# Editing a nanobody against the UPF0225 protein A7K94_0212650

The target is the UPF0225 protein A7K94_0212650 from Geodermatophilaceae, possibly a single domain of it. The site combines a helix, several strands and neighboring loops. The binder is a 120-residue nanobody with three binding loops, CDR1 to CDR3.

Target sequence: MPPRRCPCDSGLPYAECCGRLHDGLRLEGTAAAATAEQLMRSRYSAFVVGDPAYLLATWHSTTRPRTLQLDPNVRWTGLAVLHTTGGTLLAAEGTVEFRASYVVDGAPGSQHENSRFAREDGAWRYLDGIALA

Starting nanobody: EVQLVESGGGLVQAGGSLRLSCAASGFTFSTAMATWYRQAPGKEREWVAAIEEDGEPYYADSVKGRFTISRDNSKNTVYLQMNSLKPEDTAVYYCNVILWNRGGLPTRYWGQGTQVTVSS

The predicted pose of the binder on its target:
């Protein structure tokens, strides 16, 4: 069941935020992420709602795994975008540094990553994580 | 290959102390969160303490004030100082990390565990 409030912590309803992007992919519409940060937030939300097809489709072809199975024991509890470089409407590349919080088997945890993004065929795609400075 | 090796377990009297260590290798320890779990016979595994890469600690209610988690990134090691031990702390203690490969896919790694037995 999709959440009412968007998991990416934008303050918007899911349907008006990352849900719009998730639906846009399924319907082959023009609702695609405009910035690397928007893509990163939508991919986080896809982990939350369990949408591996969206994750694979938004992965850069050079780094995309052949298959993707999400871990059902990870309950995501929050997202903070910490820093970005590039990734703007006109940029070809960008990075997004974030911390995503979760609970696994009752234990609190977080993922801290600086993620690299690039355009492929005109659309933003996730490339990989890079070292934290 | 990722490896986690716990040590420091043993038999101790109630009220005593033990310090557990978890030596990590095969990954960049300084960017990983580490968690201690324990499992008593006949019970489900439960988390005990966790520590973020920057050293921020978290504790389960049952151990707050008695256990202290810490890390030494120069030695790729996480520690659990266990004070004021009680018989109910008897369990196998496991070190755990979750590594987020590129793309946000988690892989969980576990040590083999170290036995802690607290006699009354």
């Amino acid at each position: 069941m999709p959440p009412r409030r968007c998991p990416c912590d934008s303050g918007l309803p899911y349907a008006e935020c990352c849900g719009r992007l998730h639906d846009g992919l399924r319907l082959e519409g023009t609702a695609a992420a405009a910035t690397a940060e928007q893509l990163m937030r939508s991919r986080y939300s896809a982990f939350v709602v369990g949408d591996p097809a969206y994750l694979l489709a938004t992965w850069h072809s050079t780094t995309r795994p052949r298959t993707l199975q999400l871990d059902p024991n990870v309950r995501w509890t929050g997202l903070a975008v910490l820093h970005t470089t590039g990734g703007t409407l006109l940029a070809a590349e960008g990075t997004v540094e974030f911390r995503a919080s979760y609970v696994v088997d009752g234990a609190p945890g977080s993922q801290h990553e600086n993620s690299r993004f690039a355009r492929e065929d005109g659309a933003w795609r996730y490339l990989d994580g890079i070292a934290l400075a | 290959e990722v490896q986690l090796v716990e040590s420091g377990g043993g038999l101790v009297q109630a009220g005593g102390s033990l310090r557990l260590s978890c030596a990590a290798s095969g990954f960049t320890f300084s960017t990983a969160m580490a968690t201690w779990y324990r499992q008593a016979p006949g019970k489900e595994r439960e988390w005990v303490a966790a520590i973020e890469e920057d050293g921020e600690p978290y504790y389960a209610d049952s151990v707050k004030g008695r256990f202290t988690i810490s890390r030494d990134n120069s030695k790729n090691t996480v520690y659990l100082q266990m004070n004021s031990l009680k018989p109910e702390d008897t369990a196998v203690y496991y070190c755990n990390v979750i590594l987020w490969n590129r793309g946000g896919l988690p892989t969980r790694y576990w040590g083999q565990g170290t036995q802690v037995t607290v006699s009354s």

Residues are numbered sequentially along each chain, without an antibody numbering scheme, and all edits are to the binder. Every binding verdict comes from a computed assessment of a predicted interface, so neither structures nor outcomes are measured.

## Design 1: M33L, E52D, R102P

With M33L, E52D and R102P, computed binding goes up relative to the start. In CDR1, Leu33 meets target Ala107 where methionine met target Gly109. In CDR2, the shorter Asp52 gives up a salt bridge to target Arg99. In CDR3, Pro102 trades target Asp128 for Gly129, while binder Trp100, Gly103 and Trp47 gain hydrogen bonds to target Tyr102, Glu113 and Asp105, respectively. Proline may stiffen the loop helpfully, but no edit is isolated. All three enter the running best.

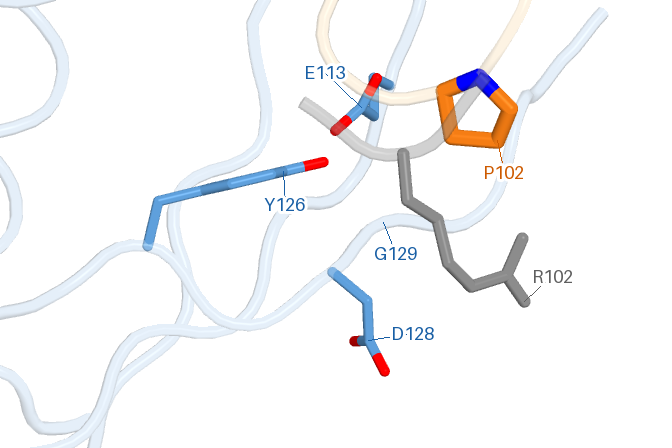
R102P near target Glu113, Tyr126, Asp128 and Gly129, with the old side chain gray, the new one orange and target residues blue. Throughout, dashed lines are the polar contacts of just the one model drawn; the description keeps to bonds found in a majority of the models.

## Design 2: L33Y, I98E, L105I

L33Y, I98E and L105I lower predicted affinity sharply, and are dropped. No reliable pose emerges. In the running best, binder Leu33 touches target Ala107, while in CDR3 Ile98 rests on target Val104 and Leu105 on target Phe47, Trp59 and Leu68. Added bulk, a charge or altered branching could each disturb these nonpolar contacts.

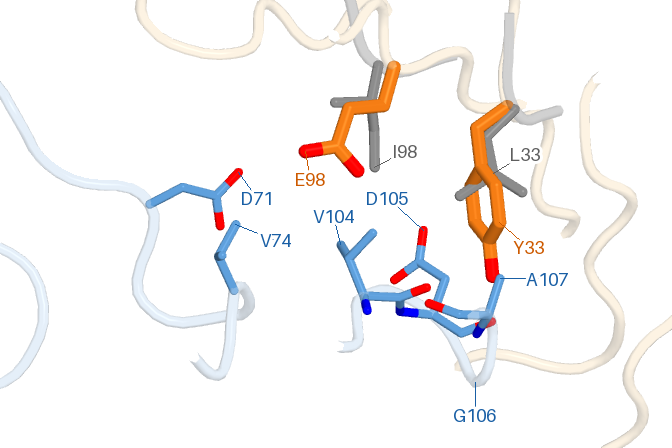
L33Y and I98E, laid onto the earlier pose, near target Val104, Asp105 and Ala107.

## Design 3: Y58R, G103T, L105M

The design with Y58R, G103T and L105M underperforms badly in silico and is set aside. Its placement is uncertain. The edits replace a CDR2 ring lying along target Gly106 to Pro108, a glycine whose backbone bonds to target Glu113 and Tyr126, and the leucine beside target Trp59. Branched threonine may restrict a backbone shape that glycine allows.

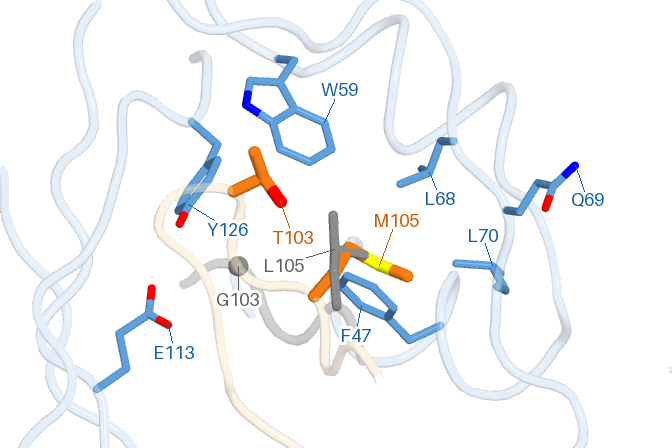
L105M and G103T near target Phe47, Trp59, Leu68, Glu113 and Tyr126.

## Design 4: I98L, P106S, T107D

I98L, P106S and T107D, all in CDR3, give a design predicted to bind more tightly. Binder Leu98 stays on target Val104, Ser106 only grazes target Asp71 where proline sat against it, and position 107 has no lasting partner before or after. Binder Leu105 loses target Phe47 and Leu68, and binder Trp47 loses its new hydrogen bond. The contacts do not explain the gain. This becomes the running best.

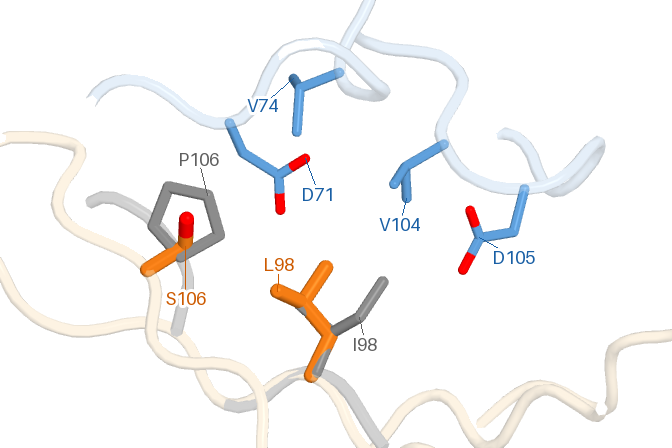
I98L and P106S near target Asp71, Val74, Val104 and Asp105.

## Design 5: W100F, N101L, G103L

Computed binding goes down steeply with W100F, N101L and G103L, so none is kept. Binder Phe100 retains target Val74 and Tyr102 but no longer packs against Trp76 or Gln111. Lacking tryptophan's ring NH, it also loses the hydrogen bond to target Tyr102. Binder Leu101 gains a backbone bond to target Gln111, and Leu103 reaches target Arg43, Phe47 and Phe98 but loses the bond to Tyr126. The additions apparently fail to offset the losses.

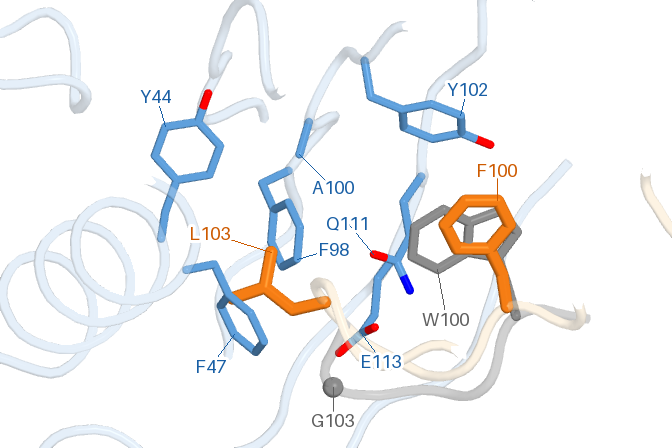
G103L and W100F near target Phe47, Phe98, Tyr102, Gln111 and Glu113.

## Design 6: Y58F, P102V, L105S

Y58F, P102V and L105S are discarded because the design is predicted to bind far worse. Binder Phe58 keeps target Pro108 and adds Gly109, while Val102 settles on target Asp128. Small, polar Ser105 leaves target Trp59, and binder Gly103 loses its bond to target Glu113. These CDR3 losses are plausible causes.

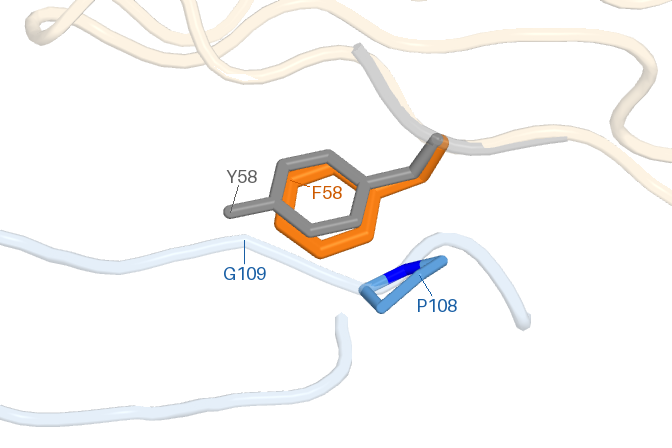
Y58F near target Pro108 and Gly109, with the old binder laid onto the new pose.

## Design 7: A50I, L105Y

For A50I with L105Y, predicted affinity is much lower, and the running best stands. In CDR2, Ile50 reaches target Ala107 where alanine had no steady partner. Binder Tyr105 extends beyond target Trp59 to Phe47, Pro65 and Leu68, but framework Tyr37 stops packing against target Asp105. The extra bulk may disturb the fit elsewhere, although the contacts alone do not account for so large a fall.

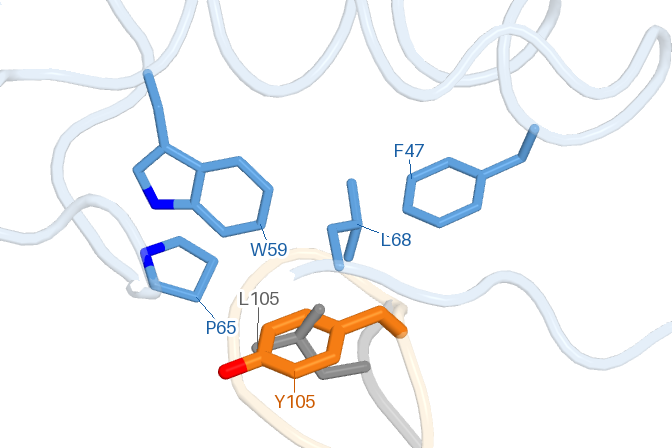
L105Y near target Phe47, Trp59, Pro65 and Leu68.

## Design 8: P102H, L105M, R108N

With P102H, L105M and R108N, the nanobody is predicted to bind more weakly, and the edits are dropped. Binder His102 sits more fully on target Gly129, and Met105 adds target Pro65 and Leu68 to Trp59. Short, neutral Asn108 in CDR3 loses arginine's contact with target Val104 and its salt bridge to target Asp105, the likeliest cost.

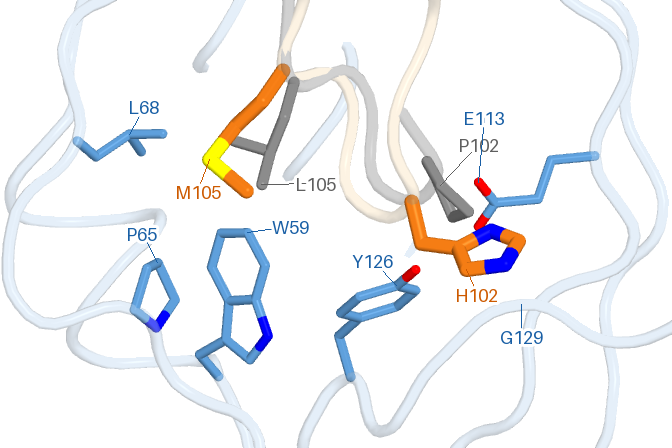
L105M and P102H near target Trp59, Pro65, Leu68 and Gly129.

## Design 9: L33W, G103E

L33W and G103E send computed binding far down and are not retained. There is no dependable pose to inspect. Binder Leu33 only brushes target Val104 in the running best, but tryptophan may be too large there. Binder Glu103 could also bring a negative charge close to target Glu113, which bonds to the glycine backbone.

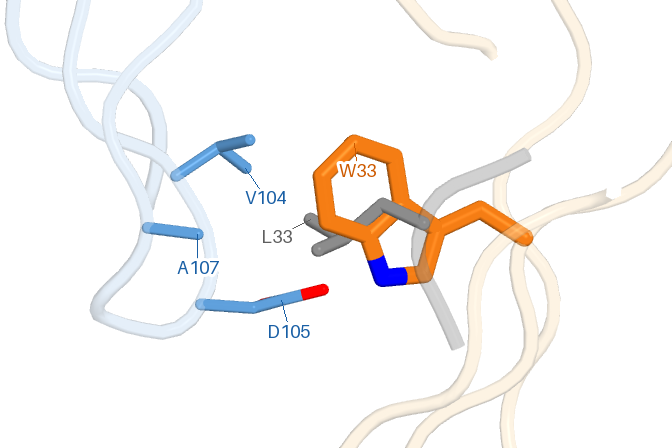
L33W near target Val104, Asp105 and Ala107.

## Design 10: L98M, P102Q

Combining L98M and P102Q yields a design that underperforms heavily in silico, leaving the running best unchanged. Binder Met98 adds target Val74 and Tyr102 to Val104. Binder Gln102 meets target Asp128 and bonds to the Gly129 backbone. Despite further gains nearby, binder Gly103 loses its bond to target Glu113. Design 6 loses the same bond, hinting that proline helps position the adjacent backbone.

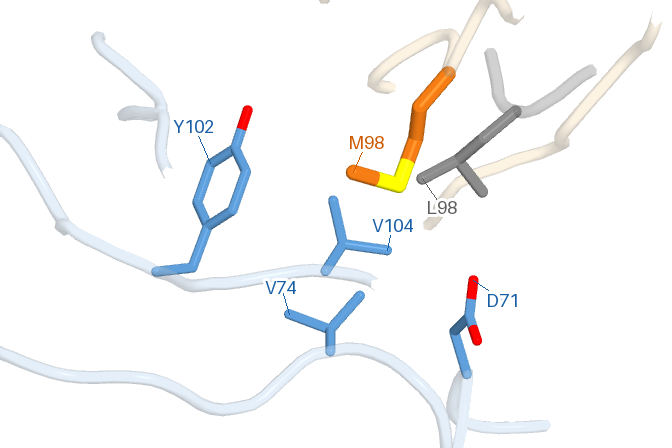
L98M near target Asp71, Val74, Tyr102 and Val104.

## Design 11: Y58F, G104Q, R108G

Predicted affinity is far lower with Y58F, G104Q and R108G, which are abandoned. The pose is unresolved. The edits remove the hydroxyl from the ring on target Pro108, put a polar side chain near target Phe47, Gln111 and Glu113, and delete the arginine that pairs with target Asp105. Their effects cannot be separated.

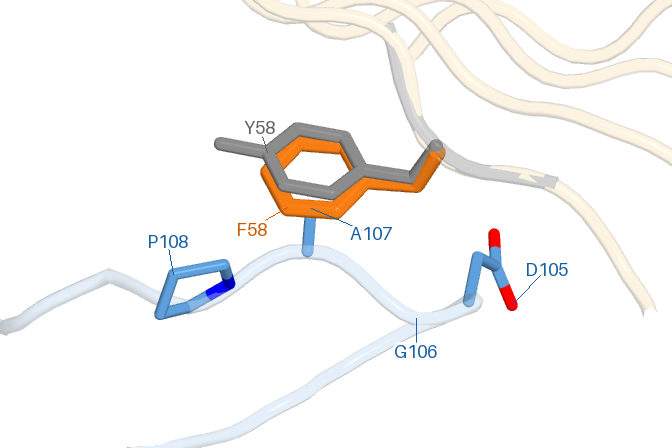
Y58F, laid onto the earlier pose, near target Asp105 to Pro108.

## Design 12: Y58M, G103N

The Y58M and G103N design is predicted to bind much more weakly and goes no further. Binder Met58 still touches target Pro108. Binder Asn103 gives up the backbone bonds to target Glu113 and Tyr126 and lies against target Trp59 and Pro65, while binder Leu105 loses Trp59. CDR3 appears to be displaced, and a new salt bridge from binder Asp52 to target Arg99 does not compensate.

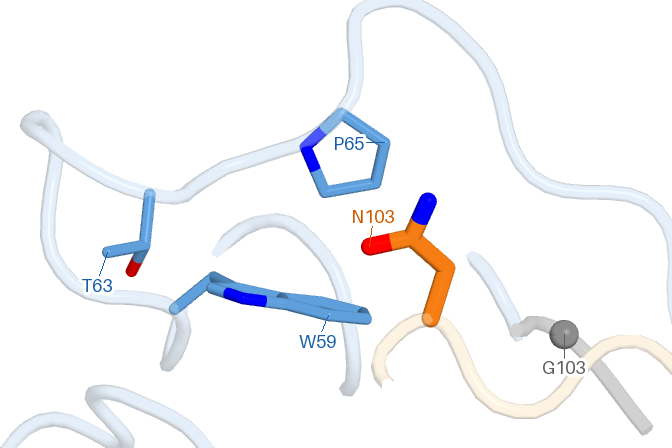
G103N near target Trp59, Thr63 and Pro65, with the old binder laid onto the new pose.

## Design 13: P102S, R108T

P102S with R108T is predicted to bind worse, so the running best holds. Binder Ser102 gains a hydrogen bond to the target Gly129 backbone. Binder Thr108 merely skims target Asp71, giving up Val104 and the Asp105 salt bridge, and binder Leu98 also leaves target Val104. As in design 8, losing the long, charged arginine may outweigh the gains.

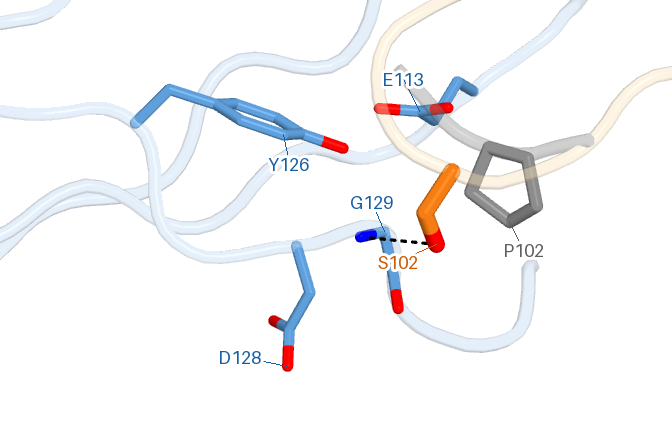
P102S near target Glu113, Tyr126, Asp128 and Gly129.

## Design 14: Y58L, P102A, L105N

After Y58L, P102A and L105N, computed binding goes down a long way, and all three are dropped. No trustworthy pose results. The binder loses its ring on target Pro108 and its proline constraint in CDR3, and polar asparagine is probably a poor substitute for leucine against target Trp59.

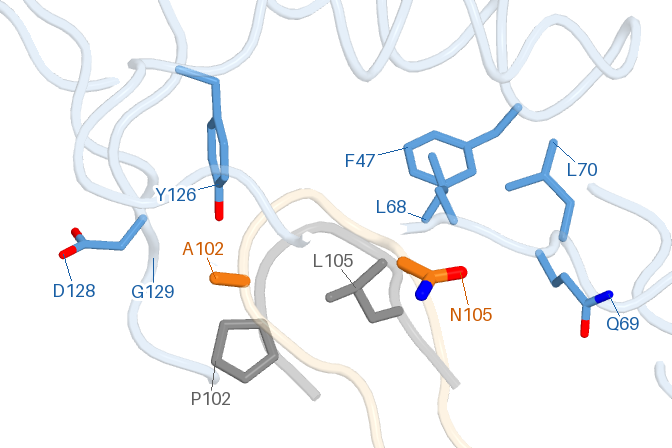
L105N and P102A near target Phe47, Leu68, Tyr126 and Gly129.

## Design 15: N101K, G104I

The design carrying N101K and G104I outperforms the running best in silico and replaces it. Position 101 remains peripheral, grazing target Glu113 instead of Gln111. Where Gly104 hardly met the target, binder Ile104 packs against target Phe47, Trp76, Phe98 and Gln111, and its backbone bonds to Glu113. Binder Leu105 regains target Phe47, though Leu98 leaves target Val104 and Gly103 loses target Tyr126. Filling an aromatic hollow with a nonpolar side chain is the likely benefit, but the edits are not tested apart.

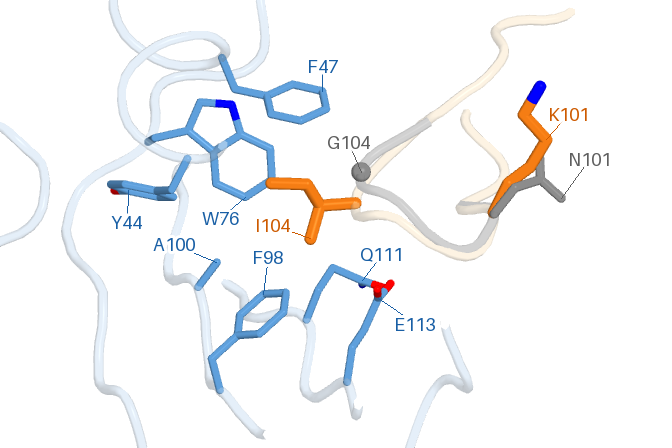
G104I and N101K near target Phe47, Trp76, Phe98, Gln111 and Glu113.

## Design 16: T35K, W100L, R108K

T35K, W100L and R108K leave predicted affinity much lower and are not adopted. The binder cannot be placed reliably. In the running best, Thr35 in CDR1 hydrogen-bonds to target Asp105, Arg108 forms salt bridges with target Asp71 and Asp105, and Trp100 covers target Val74, Trp76, Tyr102 and Gln111. Lysine offers positive charge but perhaps not the geometry, and leucine lacks tryptophan's breadth and hydrogen-bond donor.

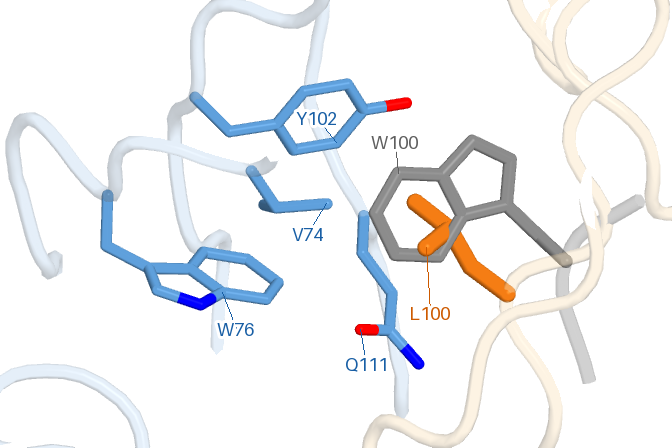
W100L near target Val74, Trp76, Tyr102 and Gln111.

## Design 17: Y58L, S106M, R108V

With Y58L, S106M and R108V, the design is predicted to bind far more weakly and is set aside. Again the pose is unclear. Binder Leu58 lacks the flat ring that covers target Gly106 to Pro108, Met106 adds bulk near target Asp71 and Val74, and Val108 cannot form salt bridges. Any of these could contribute.

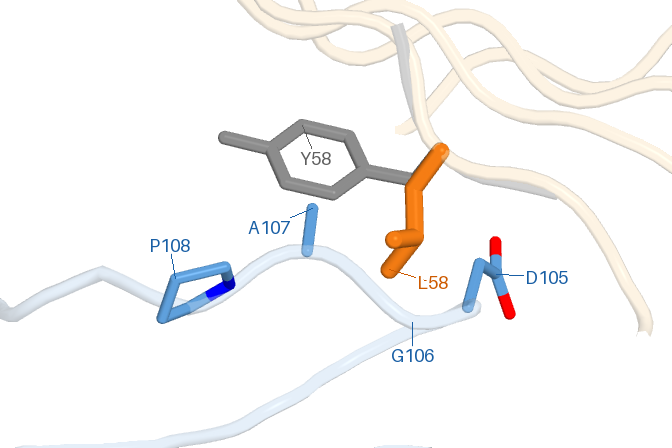
Y58L, laid onto the earlier pose, near target Asp105 to Pro108.

## Design 18: K101R, I104G, R108T

K101R, I104G and R108T underperform by a wide margin in silico and are discarded. Binder Arg101 stays peripheral, Gly104 vacates the aromatic hollow and loses the bond to target Glu113, and Thr108 loses the salt bridges to target Asp71 and Asp105. The pose shifts, with binder Leu33 leaving target Val104 and Ala107, and Thr35 losing its bond to target Asp105. This is consistent with positions 104 and 108 acting as anchors.

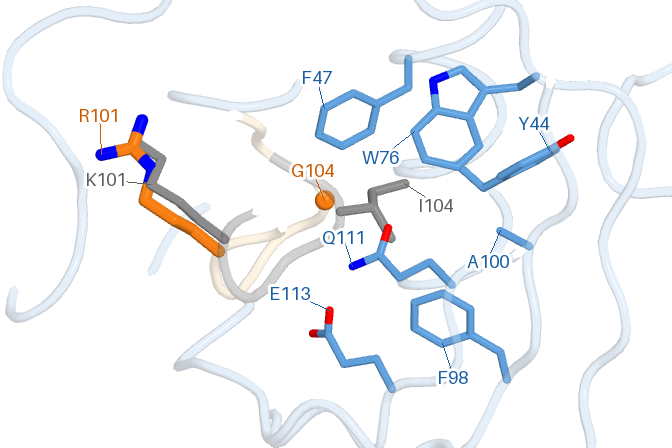
I104G and K101R near target Phe47, Trp76, Phe98, Gln111 and Glu113.

## The overall best

Design 15 is the overall best, carrying M33L, E52D, I98L, N101K, R102P, G104I, P106S and T107D. It is predicted to bind far better than the start, and its interface is modelled with confidence.

Final nanobody: EVQLVESGGGLVQAGGSLRLSCAASGFTFSTALATWYRQAPGKEREWVAAIDEDGEPYYADSVKGRFTISRDNSKNTVYLQMNSLKPEDTAVYYCNVLLWKPGILSDRYWGQGTQVTVSS

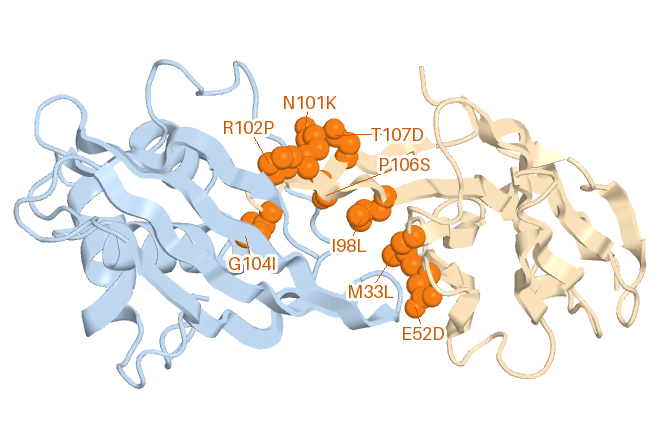
The final complex, with the target pale blue, the binder pale orange and side chains that differ from the start as orange spheres.

## What this target wants

The predictions favor a CDR3 that presents nonpolar side chains to the target's aromatic residues. Binder Trp100 supplies a broad ring against target Trp76 and a hydrogen bond to Tyr102, Ile104 fills the hollow at target Phe47, Trp76 and Phe98, and Leu105 meets target Phe47 and Trp59. They also favor proline at 102 and glycine at 103, whose backbone bonds to target Glu113.

The target's acidic residues are best matched in these models by binder Arg108, pairing with Asp71 and Asp105, and by the hydroxyl-bearing Thr35 and Tyr37, bonding to Asp105. Binder Leu33, Trp47 and Tyr58 provide aliphatic and aromatic cover along target Val104 to Pro108.

The predictions disfavor any tested side chain at binder position 103, smaller residues at 100, aromatics at 33, and every tested replacement of Tyr58, Leu105 or Arg108. Since edits always come in groups, these preferences are inferred from patterns. Extra contacts alone are a poor guide, as several designs gain them while computed binding goes down.